The target was an HTH arsR-type domain-containing protein, and the sequence modelled may be one domain of it.

Target sequence: MAVTALLYKELILATSTSPMSTSTHSANHDTSSDSADFSSIDLAKQMQQASMQASQLLKSLSHPDRLLLLCQLTQGEYCVGELEGLVGVGQPSLSQQLGILRKDELVATRREGKQIYYRIASDDALAVLDLLYQRFCAKTE

The binder was a nanobody, a single antibody domain that reaches its target mainly through three loops, CDR1, CDR2 and CDR3.

Starting binder sequence: EVQLVESGGGLVQTGDSLRLSCAASGSDAIILTMAWFRQAPGKQRELVARVDVLETTEYADFAKVRFTISRDTAKQTVYLQMSSLRPEDTAVYYCAVRLLGAEYWGQGTQVTVSS

In silico complex, binder last:
């Protein structure tokens, strides 16, 4: 129920501010060519940068073990030993995947005594993970 | 287990403003969505507004102009600023949060708007 209206707001915001779609003209107070020219170039560069950032995020998420680790980390902060027991990803893959997540800045660490604790550090990753969970893990039970 | 405590409800007059607060506690789990729902006597519970981890908001049509939702992640608290209140806004307002795979609800706070 509450999920349904989410789709409309983001779509409307993303499309309604593009000045290029209707540089038609006539509408009146169209701010002339100056604005349109610079806006079109800047928008294209912004879209290119956004595409690259989104692609990198998706690449970081595109591993089954990394998805499982991130799901577990939504429940709290954990050290490597706890993650190994909770997620069932054994070494050396566990350390490799956590290293990738850390390098890609999807997780962050803190040292507490002899342990290194991991936590999620990307709100974008959380939003995508939530969507994937809803689509693939929502149960009919 | 997440526990939610709403506050800020009460009796006000038409045209007044109120700010509802809801604090979440009892878990280290990440809260993905925080929301306000309301239920008037004899009616079904309905969404008022929600906000996610990206600070993206969604409002019911009746709330789009007069209400504002916000969250403070550090305090794990969600707020609903209600302006230009009308008698039709009289309801029990419920806080809800969603985690990955779980959903929790508060006990509700009464808002009564007199004419």
């Amino acid at each position: 129920m509450a999920v349904t209206a989410l789709l409309y707001k983001e779509l409307i915001l993303a499309t309604s501010t593009s000045p290029m779609s209707t540089s038609t003209h006539s509408a009146n107070h169209d701010t002339s060519s100056d604005s349109a020219d610079f806006s079109s170039i800047d928008l294209a560069k912004q879209m290119q940068q956004a595409s690259m950032q989104a692609s990198q995020l998706l690449k970081s998420l595109s591993h089954p073990d990394r998805l499982l680790l991130l799901c577990q980390l939504t429940q709290g902060e954990y050290c490597v030993g706890e993650l190994e027991g909770l997620v069932g990803v054994g070494q050396p893959s566990l350390s490799q995947q956590l290293g990738i997540l850390r390098k890609d800045e999807l997780v962050a660490t803190r040292r507490e005594g002899k342990q290194i604790y991991y936590r999620i550090a990307s709100d974008d990753a959380l939003a995508v993970l939530d969507l994937l969970y809803q689509r693939f893990c929502a149960k009919t039970e | 287990e997440v526990q939610l405590v709403e506050s800020g409800g009460g009796l006000v007059q038409t045209g007044d403003s109120l700010r509802l607060s809801c604090a979440a506690s009892g878990s280290d789990a990440i809260i993905l969505t925080m929301a306000w729902f309301r239920q008037a006597p004899g009616k079904q519970r309905e969404l008022v507004a929600r906000v996610d981890v990206l600070e993206t908001t969604e409002y019911a049509d009746f709330a789009k102009v007069r209400f504002t939702i916000s969250r403070d992640t550090a305090k794990q608290t969600v707020y609903l600023q209600m302006s230009s209140l009308r008698p039709e806004d009289t309801a029990v307002y419920y806080c809800a949060v969603r985690l990955l795979g779980a959903e929790y609800w508060g006990q509700g706070t009464q808002v009564t708007v007199s004419s």

Residues are numbered sequentially along each chain shown, not by an antibody scheme. Every structure and every outcome below was computed by a prediction model; none was measured, and whether any candidate truly binds is unknown.

In the starting pose, all three loops met the target. In CDR1, the binder's A29 rested against target Q75, I30 paired backbone to backbone with T74 while its side chain touched T74, I120 and L126, and L32 lay against L126 and D130. In CDR2, V53 touched L126 and A127, and L54 touched D123 and A127. In CDR3, R98 formed a salt bridge with D130, and L100 sat against C71 and Y133. The surface thus offered greasy patches with acidic residues among them. This design was the first incumbent, and each candidate was compared with the incumbent of its moment.

**Candidate 1: Y59->R**

Y59->R, a CDR2 substitution, ranked level with the incumbent, which was retained. The binder's Y59 had no steady contact with the target, and neither did R59. The exchange of an aromatic side chain for a charged one was probably neutral because the position lay outside the working interface.

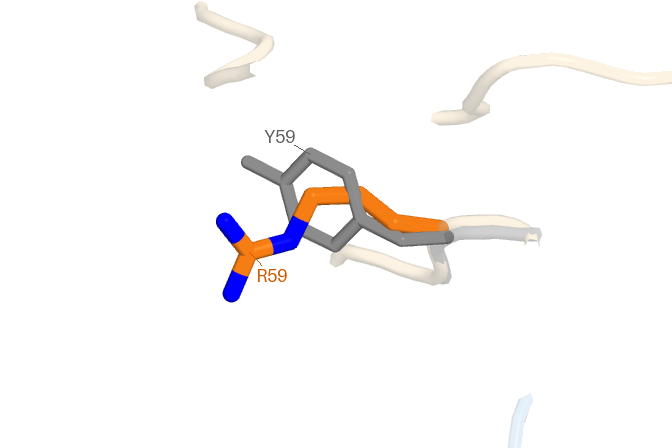
Close-up of Y59->R, with the old side chain in gray and the new one in orange; no target residue, which would be blue, is close enough to be drawn. Only one of the repeated predictions is pictured each time, with dashes for its possible hydrogen bonds; the description keeps to bonds found in a majority of the models.

**Candidate 2: L100->Y**

L100->Y, in CDR3, ranked far lower and was expected to reduce affinity sharply, so the incumbent stood. The binder's L100 had nestled against target C71 and Y133. With Y100 the model no longer settled on a trustworthy placement, so its new contacts cannot be read. A plausible reason is size: the tyrosine ring is bulkier than the leucine side chain it replaced.

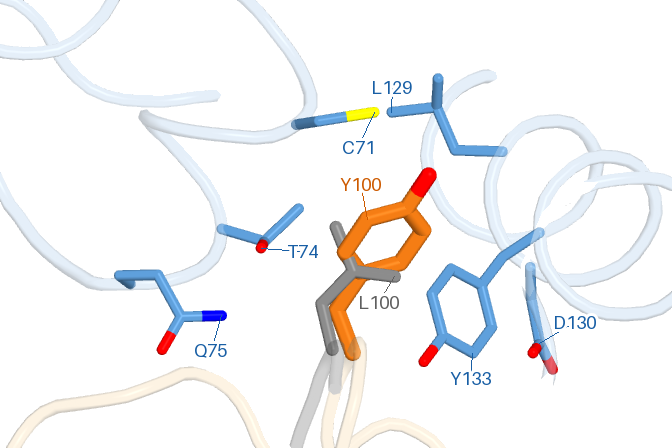
Close-up of L100->Y, with target residues C71, T74, Q75, L129, D130 and Y133.

**Candidate 3: A29->N with G101->V**

The pair A29->N (CDR1) and G101->V (CDR3) left the ranking essentially unchanged, and neither substitution was carried forward. Binder residue 29 touched target Q75 both before and after. At 101, glycine had only brushed Y133, whereas V101 rested firmly against it. The pose shifted, and the binder's L100 also gained contact with D130. These extra contacts brought no predicted benefit, and the contacts alone do not say why.

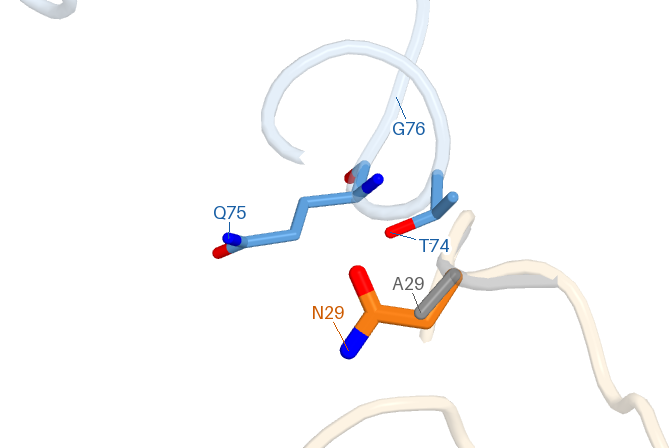
Close-up of A29->N, with target residues T74, Q75 and G76.

**Candidate 4: Y59->L**

Y59->L made no real difference to predicted affinity, and the incumbent remained in place. As with arginine at this CDR2 position, neither the old side chain nor the new one held a steady contact with the target. Charged, aromatic and aliphatic residues all gave much the same result here, as would be expected of a site remote from the interface.

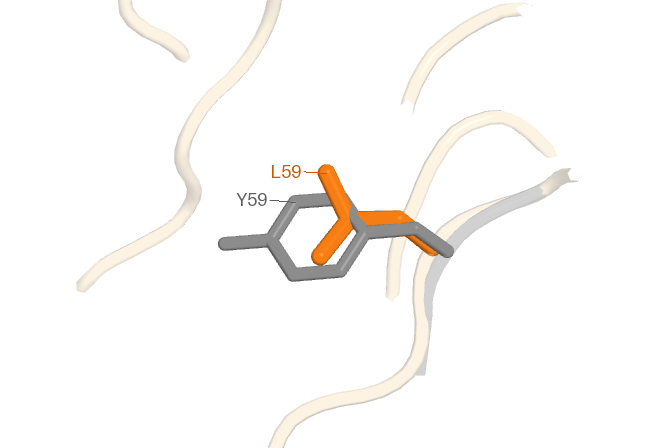
Close-up of Y59->L; no target residue is close enough to be drawn.

**Candidate 5: L32->G with R98->S**

Combining L32->G (CDR1) with R98->S (CDR3) was expected to reduce affinity greatly; the candidate ranked far below the incumbent and was dropped. Before the change, the binder's L32 touched target L126 and D130, and R98 bridged to D130. Afterwards no reliable placement emerged. Glycine has no side chain to cover L126, and serine has no charge to offer D130, so both losses may have mattered, but the pair cannot show how much each contributed.

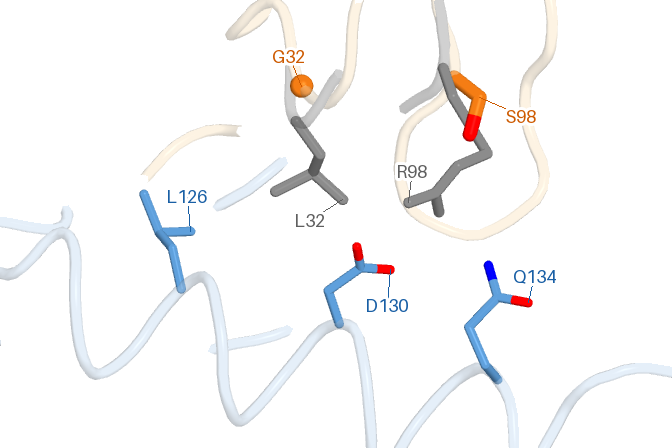
Close-up of L32->G and R98->S laid onto the earlier pose, with target residues L126, D130 and Q134.

**Candidate 6: L32->E**

L32->E, tried alone, also ranked far lower, and the incumbent was kept. The leucine had rested on target L126 and D130; with glutamate, the predicted pose was too uncertain to interpret. The likely difficulty was charge: E32 would bring a negative group to a spot that pairs a greasy residue with the already negative D130.

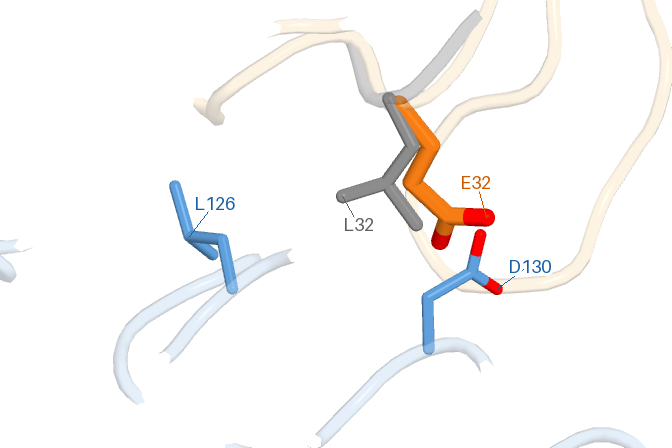
Close-up of L32->E laid onto the earlier pose, with target residues L126 and D130.

**Candidate 7: L54->R**

L54->R, in CDR2, ranked lower than the incumbent and was not adopted. The binder's L54 had lain against target D123 and A127. R54 instead formed a salt bridge with D124, while neighbouring V53 lost its contact with A127. The new ionic pair apparently did not repay the loss of nonpolar contact around A127.

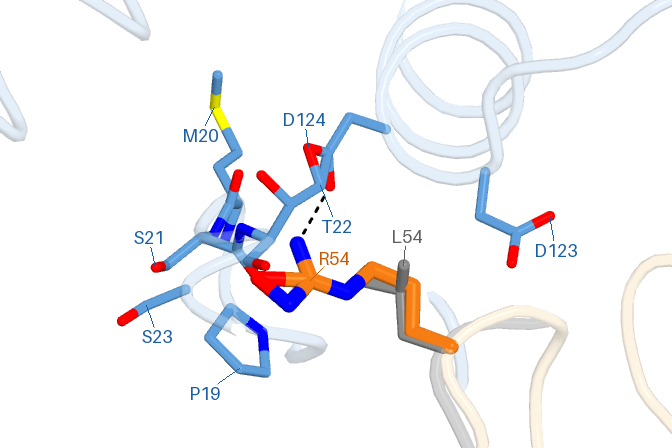
Close-up of L54->R, with target residues P19, M20, S21, T22, S23, D123 and D124.

**Candidate 8: E58->M with L100->I**

With E58->M (CDR2) and L100->I (CDR3) together, the candidate matched the incumbent, and both substitutions were set aside. Binder residue 58 had no steady target contact in either form. At 100, leucine had touched C71 and Y133; after a shift in the pose, isoleucine touched T74, D130 and Y133. Isoleucine is about as large and as greasy as leucine, which probably let it occupy the same pocket.

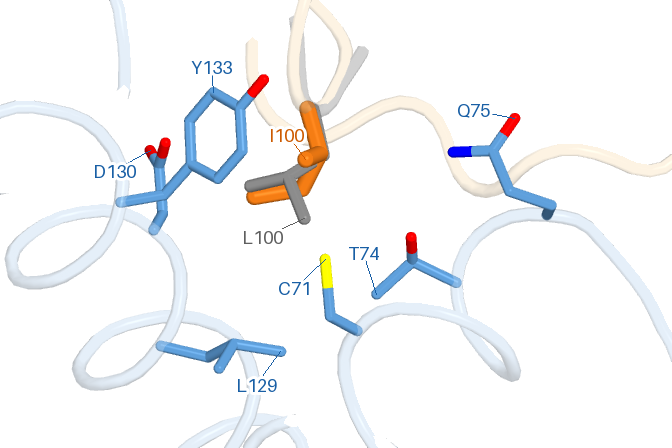
Close-up of L100->I, with target residues C71, T74, Q75, L129, D130 and Y133.

**Candidate 9: A102->S**

A102->S, in CDR3, ranked higher and was expected to enhance affinity. It became the new incumbent, so S102 was carried into every later candidate. Neither A102 nor S102 held a steady contact with the target, although the pose shifted. The contacts therefore do not explain the gain.

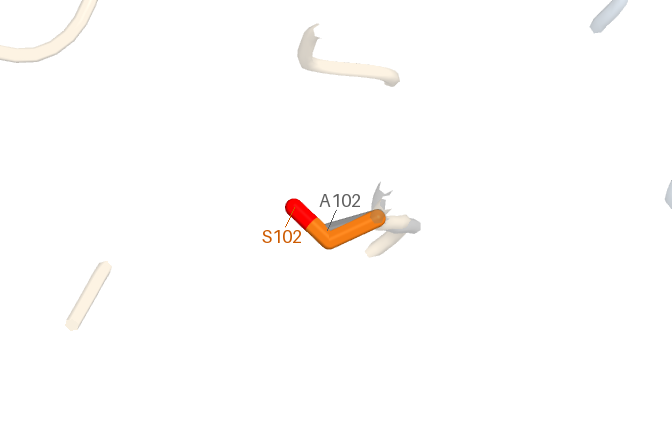
Close-up of A102->S; no target residue is close enough to be drawn.

**Candidate 10: I30->R**

I30->R, in CDR1, ranked about equal to the incumbent, which was unchanged. Both residues kept the backbone pairing with target T74 and the contact with L126. The isoleucine side chain had also touched T74 and I120; arginine gave these up and formed a salt bridge with D123. The likeliest reading is an even trade of greasy contact for opposite charge.

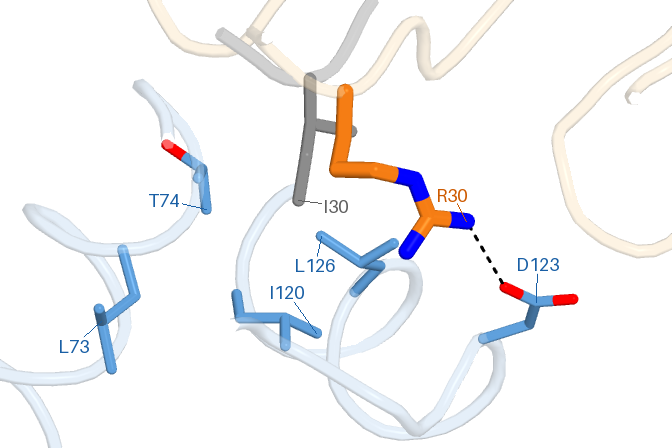
Close-up of I30->R, with target residues L73, T74, I120, D123 and L126.

**Candidate 11: A29->L with E58->F**

The double change A29->L (CDR1) and E58->F (CDR2) ranked far lower, and the incumbent stayed. In that incumbent, the binder's A29 touched target Q75 and paired with it backbone to backbone, while E58 had no steady contact. The altered binder had no dependable pose. The larger leucine may have crowded the close approach to Q75, but phenylalanine came with it and the two effects cannot be separated.

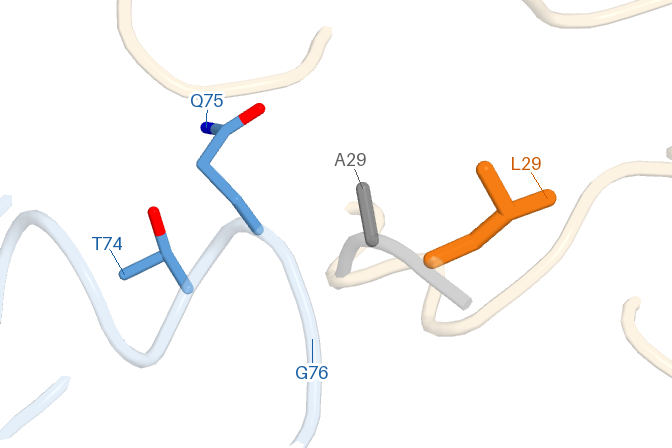
Close-up of A29->L laid onto the earlier pose, with target residues T74, Q75 and G76.

**Candidate 12: R98->I**

R98->I, in CDR3, was expected to reduce affinity; it ranked lower and was not kept. The binder's arginine had held a salt bridge with target D130. Isoleucine lay against V3, T4 and L7 instead, and the pose moved, bringing the binder's F37 to L6, R50 to L7 and A96 to V3. Those added contacts did not compensate, probably because an uncharged side chain cannot pair with D130.

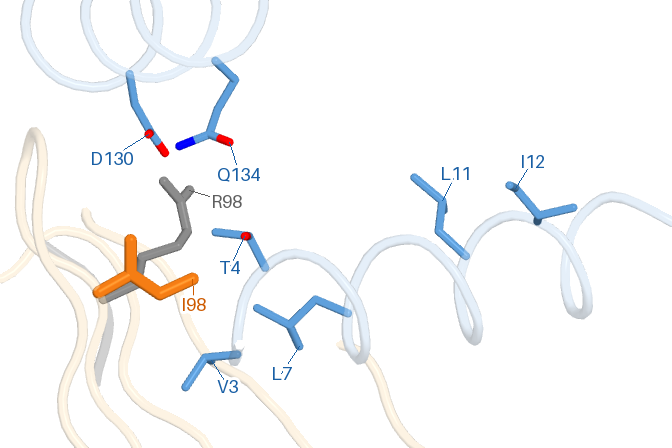
Close-up of R98->I, with target residues V3, T4, L7, L11, I12, D130 and Q134.

**Candidate 13: S27->G with E103->D**

S27->G (CDR1) and E103->D (CDR3), made together, ranked lower, leaving the incumbent as it was. None of the four side chains involved, old or new, had a steady contact with the target. The contacts offer no explanation, and the pairing hides which substitution was responsible.

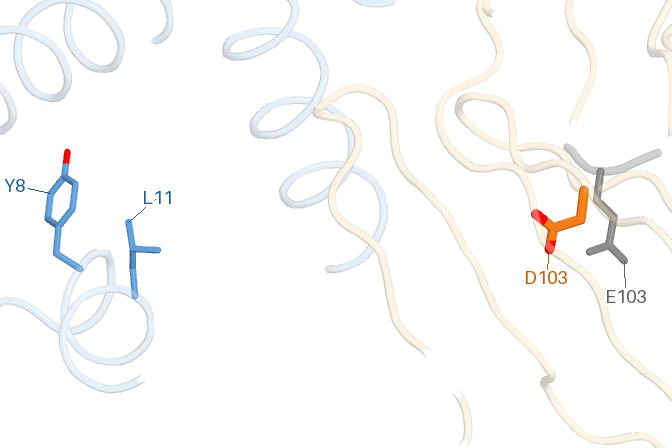
Close-up of E103->D, with target residues Y8 and L11.

**Candidate 14: R50->W**

R50->W, in CDR2, ranked far lower, and the incumbent was retained. The binder's R50 had made no steady contact with the target, yet tryptophan in its place left the model without a convincing pose. The bulk of the tryptophan side chain is a possible cause.

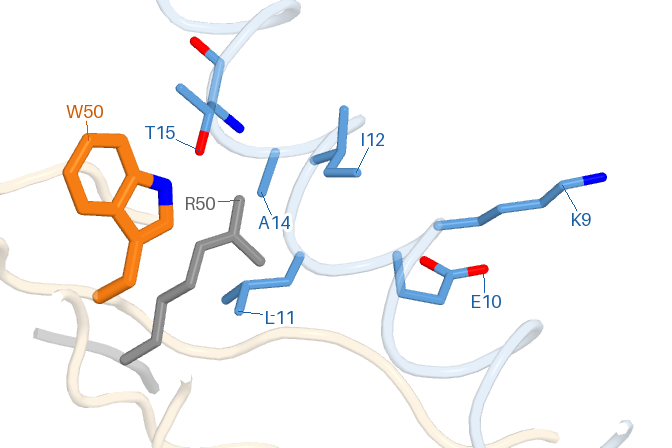
Close-up of R50->W, with target residues K9, E10, L11, I12, A14 and T15.

**Candidate 15: R50->K with G101->D**

R50->K (CDR2) and G101->D (CDR3) together ranked higher, were expected to enhance affinity, and gave a new incumbent. Where R50 had lacked a steady contact, the K50 side chain hydrogen-bonded to the backbone of target L11 and A14 and also touched A14. D101 rested against Y133, which glycine had only grazed. Elsewhere, the binder's R98 and E103 reached Y8, and the backbone of L100 hydrogen-bonded to Q134. The new polar contacts of K50 may account for part of the gain, but the two substitutions were never tested apart.

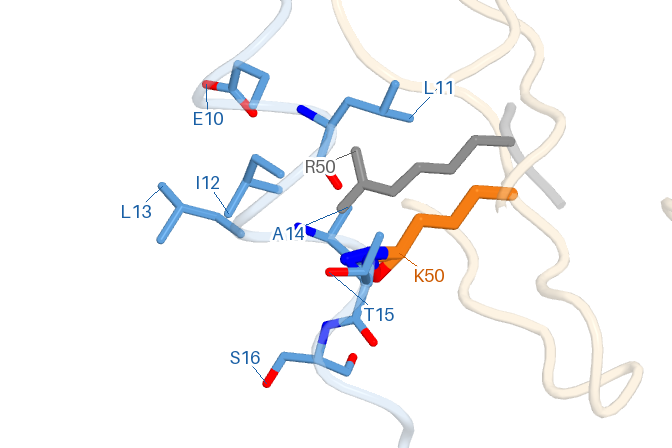
Close-up of R50->K, with target residues E10, L11, I12, L13, A14, T15 and S16.

**The final design**

This last incumbent was the best design overall. It carried A102->S, R50->K and G101->D, and ranked higher than the starting binder. The model placed its interface with only moderate confidence.

Final binder sequence: EVQLVESGGGLVQTGDSLRLSCAASGSDAIILTMAWFRQAPGKQRELVAKVDVLETTEYADFAKVRFTISRDTAKQTVYLQMSSLRPEDTAVYYCAVRLLDSEYWGQGTQVTVSS

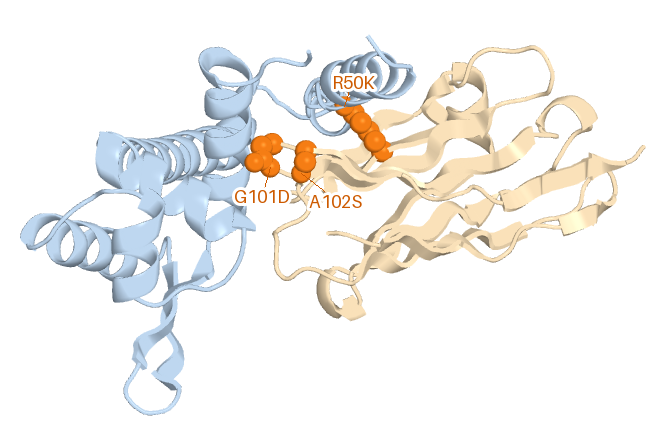
The whole final complex, with the target in pale blue, the binder in pale orange, and the side chains that differ from the start shown as orange spheres.

**What this target wants from a binder**

The predictions favored a binder that covers the target's greasy patches while answering its acidic residues with positive charge only at suitable points. Position 32 favored leucine against L126 and D130; glutamate there was strongly disfavored, and glycine fared badly in a pair. Position 98 favored arginine, which can pair with D130. Position 100 favored a mid-sized aliphatic residue: leucine served well, isoleucine was tolerated alongside another change, and tyrosine was strongly disfavored.

At 54, leucine against D123 and A127 was preferred to arginine, despite the acidic neighbours. At 30, isoleucine and arginine were about equal. At 29, a small residue seemed prudent: alanine served, asparagine was tolerated in a pair, and leucine appeared only in a pair that fared badly.

Lysine at 50 looked promising for reaching the backbone of L11 and A14, and aspartate at 101 for meeting Y133, though their shared gain cannot be divided; tryptophan at 50 is best avoided. Serine at 102 was favored for reasons the contacts do not reveal. Position 59 appeared free to vary, while changes at 27 and 103 call for caution, since together they lowered the ranking.